# Fitting a nanobody to a phage VRR-NUC domain

How does a binder cover a patch of oily side chains without stranding the polar groups around it? That is the problem posed by this site on a VRR-NUC domain-containing protein from an uncultured Caudovirales phage, where strands bearing valine, leucine and phenylalanine lie beside loops and a charged arginine.

Target sequence: MHQFIHVRVPVGKRLPMTVSEKIFQDQVIKVARMQQWLVFHASPSSPRPGVWRSDGNGFPDLVLVSTSVPSRGVIFCELKTAEGKLSAEQEKYARCLINAGIEYHLWRPRDLDAIAARLGRQAKIQ

Starting nanobody: QVQLQESGGGLVQPGGSLRLSCAASGSTGIILVMGWYRQAPGKQRELVAAILIIGLTEYADSVKGRFTISRDNAKNTVYLQMNSLKPEDTAVYYCTAYVLSTKTGYWGQGTQVTVSS

A model of the two together, with the target as the first chain:
């Protein structure tokens, strides 16, 4: 049986500000895959470790492509901690994507509900 | 408008290798994603591997370390090097391409890969 899986055991009473970027990235990737998006992660998720270097590059963390529901389209997104900021290189990519009319998001852990809504098929829970 | 032509399938013994190729032609513009899905009889089509135009990749867990996807953007061609093949890799392999301007995925007609002793 392939169930909707609750990806993370809550960290007890911790507030959203303590969620690490890695944990947040894993949460977003899991939601996207569960909602049948192709996920291209700019960090070393490929079988060739060390090929990807994100420092100084500026390319967004994820490219999400919806082959299953084409109208959901393509999303480029940067994932940051609650206080994280775009680097100059990251902001340059963001400006280029937005100016080209491509959907771009800077997402933070507090955005998880909005992320789930954008990536979902309008699930009826809550 | 966009046509995908697969090649390289066939019969191979367990532990063997095959290299699949797929060329896209027609009015492609930017092909954001190229990739491979597979379907065994009686099963749902599943992702094997996909590659973004800038070279980022995604693999199914079942093929990581054994399969390598690559693309030649000048030729609009994607390749799948399949090593250490197992009987459970037997399926029809479909090429796919996601064209940015049309926001549509295109599919090839498939090529059979059979791994058996």
């Amino acid at each position: 049986m392939h169930q909707f899986i609750h990806v993370r055991v809550p960290v007890g009473k911790r507030l959203p500000m303590t969620v690490s970027e890695k944990i947040f990235q894993d949460q977003v990737i899991k939601v996207a895959r569960m909602q049948q998006w192709l996920v291209f992660h700019a960090s070393p998720s490929s079988p060739r470790p060390g090929v990807w270097r994100s420092d100084g590059n500026g390319f967004p963390d994820l490219v999400l492509v919806s082959t299953s529901v084409p109208s959901r389209g393509v999303i480029f997104c940067e994932l940051k901690t609650a206080e994280g900021k775009l680097s100059a290189e990251q902001e340059k990519y963001a400006r280029c994507l937005i100016n080209a009319g491509i959907e771009y998001h800077l997402w933070r852990p507090r955005d998880l509900d909005a992320i789930a809504a954008r990536l979902g098929r309008q699930a009826k829970i809550q | 408008q966009v046509q995908l032509q697969e090649s390289g399938g066939g019969l191979v013994q367990p532990g063997g290798s095959l290299r699949l190729s797929c060329a896209a032609s027609g009015s492609t513009g930017i092909i954001l994603v190229m990739g491979w899905y597979r379907q065994a009889p009686g099963k749902q089509r599943e992702l094997v591997a996909a590659i973004l135009i800038i070279g980022l990749t995604e693999y199914a867990d079942s093929v990581k370390g054994r399969f390598t996807i690559s693309r030649d953007n000048a030729k609009n061609t994607v390749y799948l090097q399949m090593n250490s093949l197992k009987p459970e890799d037997t399926a029809v392999y479909y090429c796919t391409a996601y064209v940015l301007s049309t926001k549509t995925g295109y599919w090839g007609q498939g090529t059979q890969v059979t791994v058996s002793s």

Structures and outcomes here are all computed, so each change in binding is a prediction rather than a measurement. Every mutant carries two replacements in the binder and is compared with the incumbent, the best design so far.

## Mutant 1

Do L to R at position 52 and Y to F at position 98 make a poorer binder than the starting design?

Yes, a far poorer one is predicted. In the starting binder, L52 in CDR2 rests on target F40 and V63, and Y98 in CDR3 on target V65 and V74. The mutant cannot be placed reliably. A charge among oily side chains is a plausible cause, though the lost tyrosine hydroxyl may also matter.

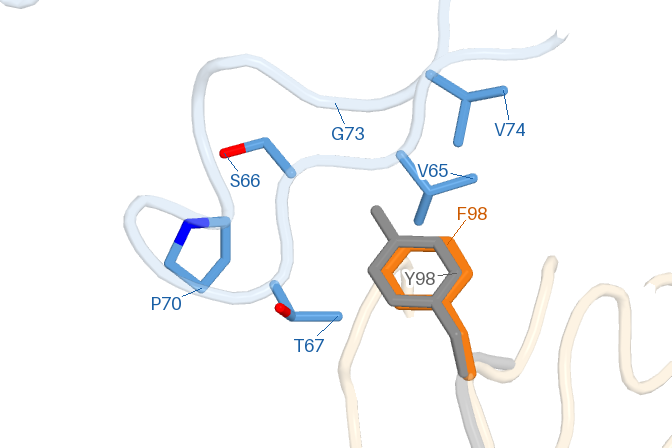
Y to F at position 98, overlaid on the earlier pose near target V65 and V74, with the old side chain gray, the new one orange and target residues blue. These views use one predicted model apiece and draw its polar contacts as dashes; some don't hold up in repeat predictions, and the text doesn't count them.

## Mutant 2

Are L to N at position 52 and Y to W at position 59 together enhancing, neutral or detrimental?

Strongly detrimental to predicted affinity, with no dependable binding pose. Asparagine is shorter and more polar than leucine, so it probably covers target F40 and V63 poorly. Binder Y59, also in CDR2, has no lasting target contact to lose, but tryptophan there could act indirectly.

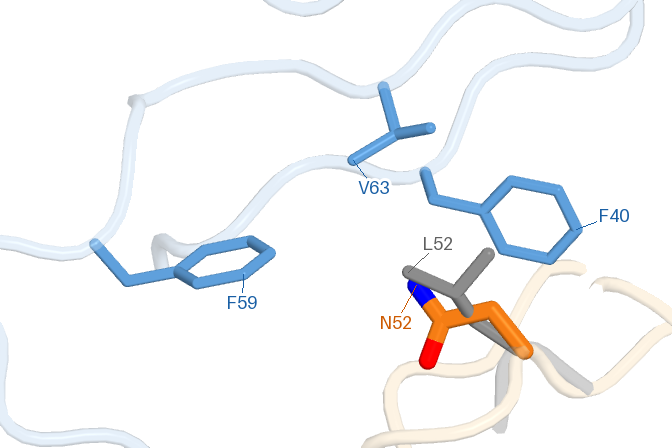
L to N at position 52, overlaid on the earlier pose beside target F40, F59 and V63.

## Mutant 3

What happens to binding with L to Y at position 52 and T to Y at position 57?

It is expected to fall sharply, and the modelled complex becomes uncertain. Tyrosine may be too large or too polar for the space that binder L52 fills against target F40 and V63. Binder T57 only grazes target F40, and a second new ring in CDR2 could add crowding.

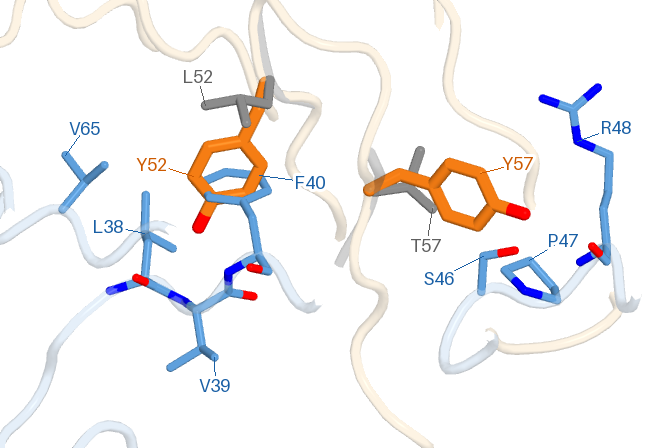
L to Y at position 52 and T to Y at position 57, overlaid on the earlier pose near target L38, V39 and F40.

## Mutant 4

Would L to F at position 32 and L to F at position 52 be worth keeping?

No, predicted binding declines steeply. Binder L32 in CDR1 meets target V74, while L52 meets target F40 and V63. Both replacements stay hydrophobic, which suggests a problem of shape, but without a trustworthy pose neither ring can be singled out.

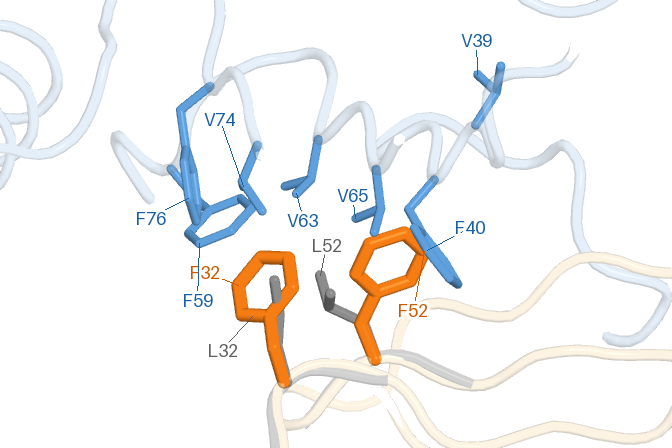
L to F at positions 32 and 52, overlaid on the earlier pose among target F40, V63, V74 and F76.

## Mutant 5

Do L to N at position 56 and E to I at position 58 favour or disfavour binding?

They heavily disfavour it in the prediction, leaving the binder's placement unsettled. In CDR2 of the incumbent, L56 lies against target F40 and A42, and E58 forms a salt bridge with target R33. Asparagine offers less oily surface and isoleucine cannot pair with a charge, so either could explain the loss.

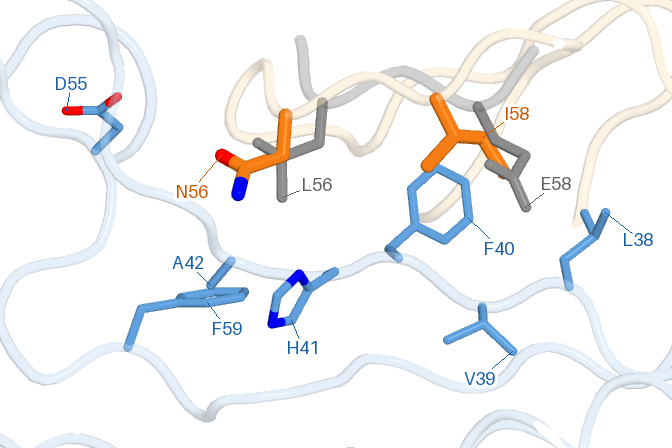
L to N at position 56 and E to I at position 58, with target V39, F40 and A42.

## Mutant 6

How would binding shift with Y to Q at position 59 and Y to R at position 98?

It is predicted to weaken greatly, and no convincing complex emerges. Binder Y59 has no regular partner on the target, whereas Y98 covers target V65 and V74. Trading that ring for a charged side chain is the likelier cause. The starting design remains the incumbent.

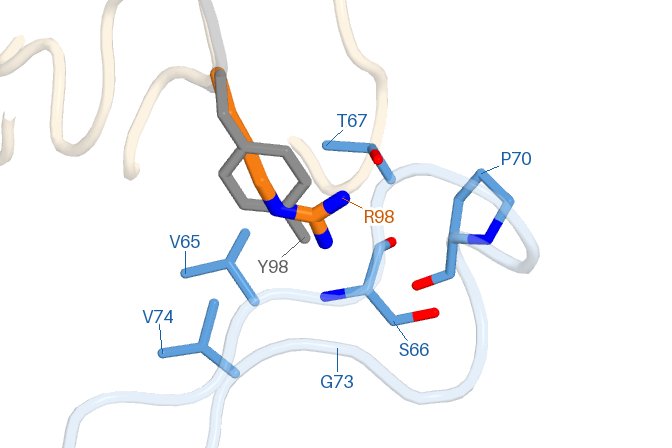
Y to R at position 98, overlaid on the earlier pose near target V65, P70 and V74.

## Mutant 7

Do V to F at position 33 and L to I at position 52 make a poorer binder than the incumbent?

Yes, the predicted binder is much poorer, and its pose is doubtful. Binder V33 in CDR1 sits against target F40 and V65, where phenylalanine may not fit. Isoleucine branches closer to the backbone than leucine and could also disturb packing on target F40 and V63.

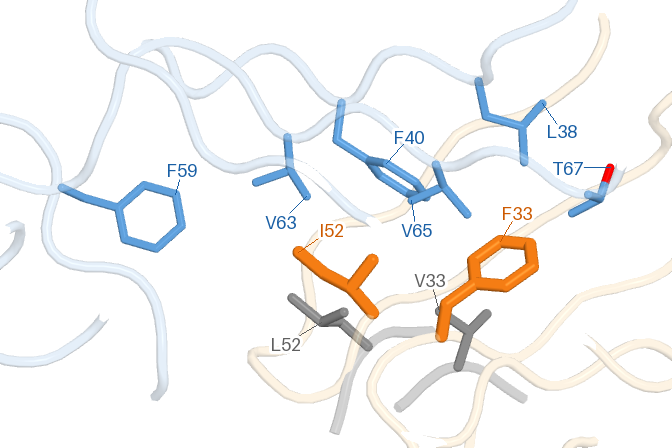
V to F at position 33 and L to I at position 52, with target F40, V63 and V65.

## Mutant 8

Are E to D at position 58 and T to L at position 102 together enhancing, neutral or detrimental?

Strongly enhancing for computed affinity, and both pass into the new incumbent. Binder D58 keeps the salt bridge to target R33, adds a hydrogen bond to the backbone of target V39, and nestles against V39 and F40. The shorter acid may hold its carboxylate in a better place for that strand.

Binder I54 also gains contact with target W52. Position 102 in CDR3 has no persistent contact before or after, so the structure points toward aspartate, although this pair does not separate the two effects.

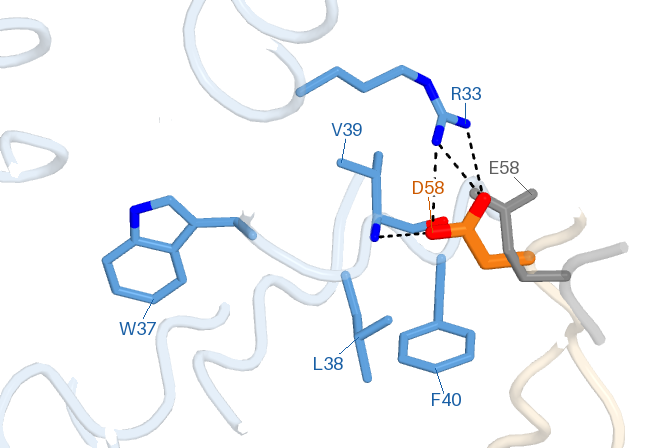
E to D at position 58, with target R33, V39 and F40.

## Mutant 9

What happens to binding with L to F at position 52 and Y to W at position 98?

It is predicted to go down, so the incumbent stays. Binder F52 retains target F40 and V63 and reaches F76, while binder W98 retains target V65 and V74 and adds T67 and G73. These wider contacts do not explain the decline: touching more residues need not mean fitting better.

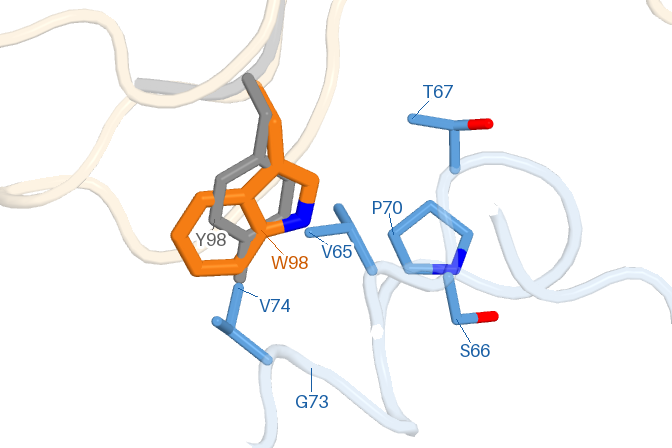
Y to W at position 98, with target V65, T67, G73 and V74.

## Mutant 10

Would V to I at position 33 and A to F at position 50 be worth keeping?

No, modelled binding drops a long way, with no reliable pose. Binder V33 meets target F40 and V65, and A50 in CDR2 tucks against target L38 and F40. Where a lone methyl group already reaches the target, a phenyl ring probably lacks room, and isoleucine adds further bulk.

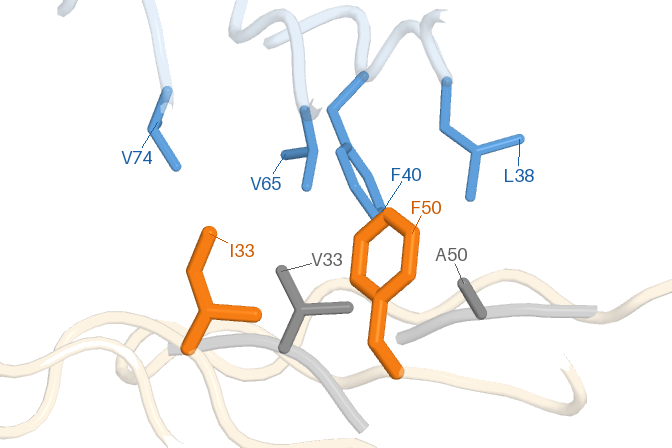
V to I at position 33 and A to F at position 50, with target L38, F40 and V65.

## Mutant 11

Do G to S at position 29 and L to F at position 32 favour or disfavour binding?

They favour predicted binding, and both CDR1 replacements are carried forward. Binder L32 reaches only target V74, but F32 spreads across V63, V65, V74 and F76, an oily surface suited to a broad ring. Binder Y98 also gains a hydrogen bond to the backbone of target P70, and binder L100 now meets target V74.

Position 29 makes no sustained contact either way, though serine might influence the loop. The loss in mutant 4, which also has F32, may therefore reflect its F52 or its different background.

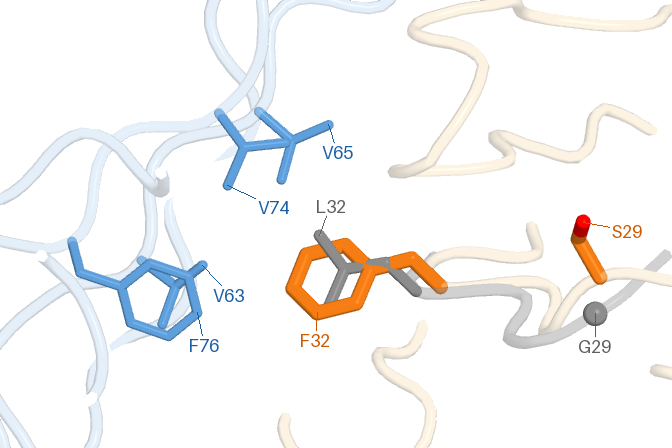
L to F at position 32 and G to S at position 29, with target V63, V65, V74 and F76.

## Mutant 12

How would binding shift with D to F at position 58 and G to D at position 105?

It would be expected to weaken severely, and the complex is poorly defined. Phenylalanine's side chain can supply neither the salt bridge to target R33 nor the hydrogen bond to target V39. In CDR3, G105 just brushes target P70, and a charge there may carry its own cost.

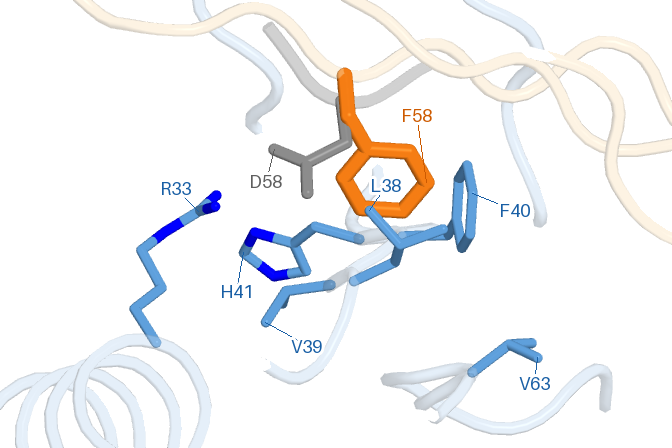
D to F at position 58, overlaid on the earlier pose near target R33, V39 and F40.

## Mutant 13

Do L to R at position 56 and G to R at position 105 make a poorer binder than the incumbent?

Yes, far poorer by prediction, with no credible pose. One arginine displaces a leucine resting on target F40 and A42, and the other a glycine near target P70. Long, charged side chains probably suit these nonpolar neighbours badly, though their separate effects are unknown.

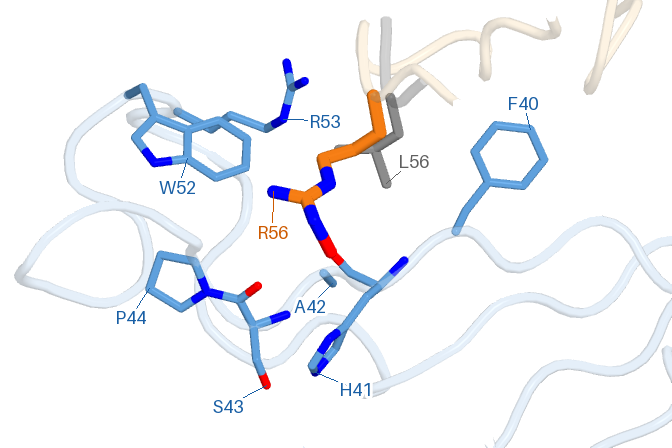
L to R at position 56, with target F40, H41 and A42.

## Mutant 14

Are A to W at position 50 and T to L at position 57 together enhancing, neutral or detrimental?

Highly detrimental to computed affinity, and the binder's position becomes unclear. Binder T57 only skims target V39 and F40, while A50 sits directly against target L38 and F40. As in mutant 10, crowding by a large ring at position 50 is a reasonable inference.

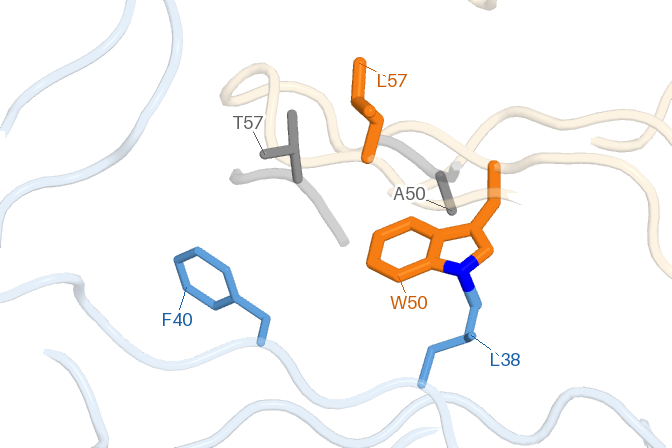
A to W at position 50 and T to L at position 57, with target L38 and F40.

## Mutant 15

What happens to binding with D to E at position 58 and L to T at position 102?

It is predicted to stay about the same, so the incumbent keeps D58 and L102. Binder E58 loses the hydrogen bond to target V39 but still pairs with target R33 and lies against V39 and F40. Position 102 again has no steady partner.

This undoes mutant 8 without giving back its large gain, which the contacts do not fully explain. Perhaps the CDR1 replacements made since then leave the interface less dependent on this pair.

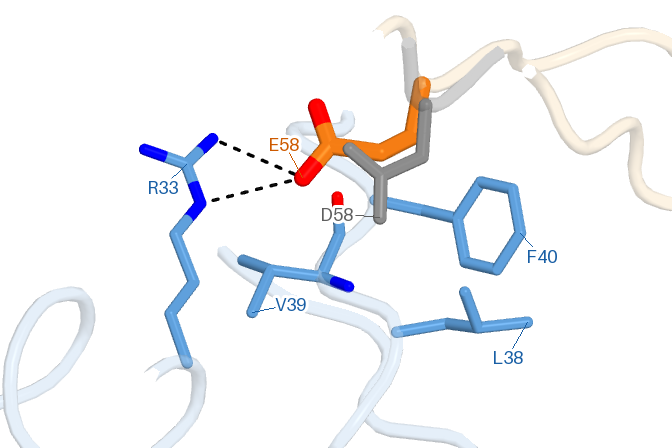
D to E at position 58, with target R33, V39 and F40.

## Mutant 16

Would V to A at position 33 and G to S at position 105 be worth keeping?

Yes, predicted binding improves, and both are kept. Where binder G105 hardly reaches target P70, S105 lies against T67 and P70 and hydrogen-bonds to the T67 backbone. A small polar residue seems well matched to this stretch. Binder Y98 also picks up target G73.

Alanine at position 33 gives up valine's packing on target F40 and V65, keeping only a faint touch on V65. It may let the binder settle differently, or it may be a cost that serine outweighs.

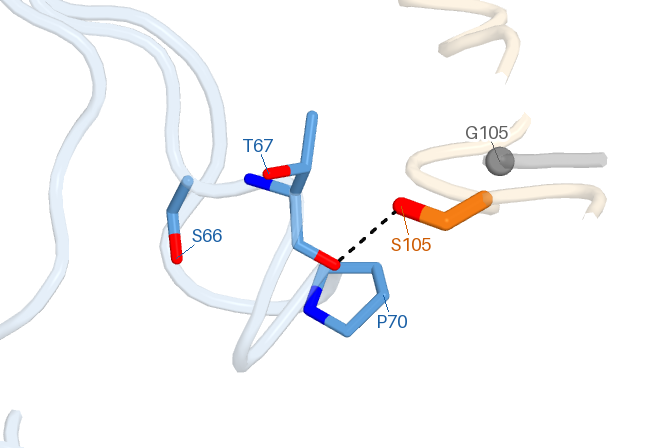
G to S at position 105, with target S66, T67 and P70.

## The resulting design

Mutant 16 is the best design overall, with far better predicted binding than the start and a confidently modelled interface. Its new residues are S29, F32, A33, D58, L102 and S105.

Final sequence: QVQLQESGGGLVQPGGSLRLSCAASGSTSIIFAMGWYRQAPGKQRELVAAILIIGLTDYADSVKGRFTISRDNAKNTVYLQMNSLKPEDTAVYYCTAYVLSLKTSYWGQGTQVTVSS

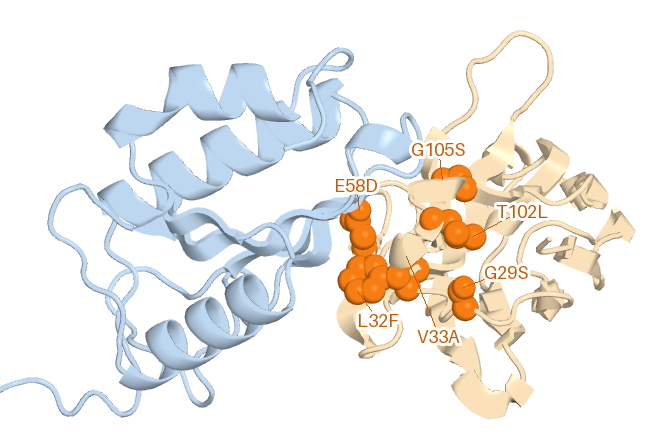
The whole final complex, with the target pale blue, the binder pale orange and side chains that differ from the start as orange spheres.

## What does this target want from a binder?

The predictions favour a closely fitted hydrophobic centre. Binder F32 and Y98 lay aromatic rings over the region around target V65 and V74, supported by binder L100. Around target L38, F40 and F59, the binder uses aliphatic side chains: L47, a small A50, L52, I54 and L56.

At the edges, they favour polar groups with specific partners: an acid at binder position 58 for target R33, and serine at position 105 for the backbone of target T67. Binder Y37 also hydrogen-bonds to target T67, and binder Y98 to the backbone of target P70.

They argue against extra bulk at binder positions 33 and 50, charged or strongly polar side chains at 52 and 56, arginine at 98, a charge at 105, and removal of the acid at 58. Every mutant that replaces L52 fares worse, even with another hydrophobic residue. Because the replacements come in pairs, these preferences remain inferences about the individual positions.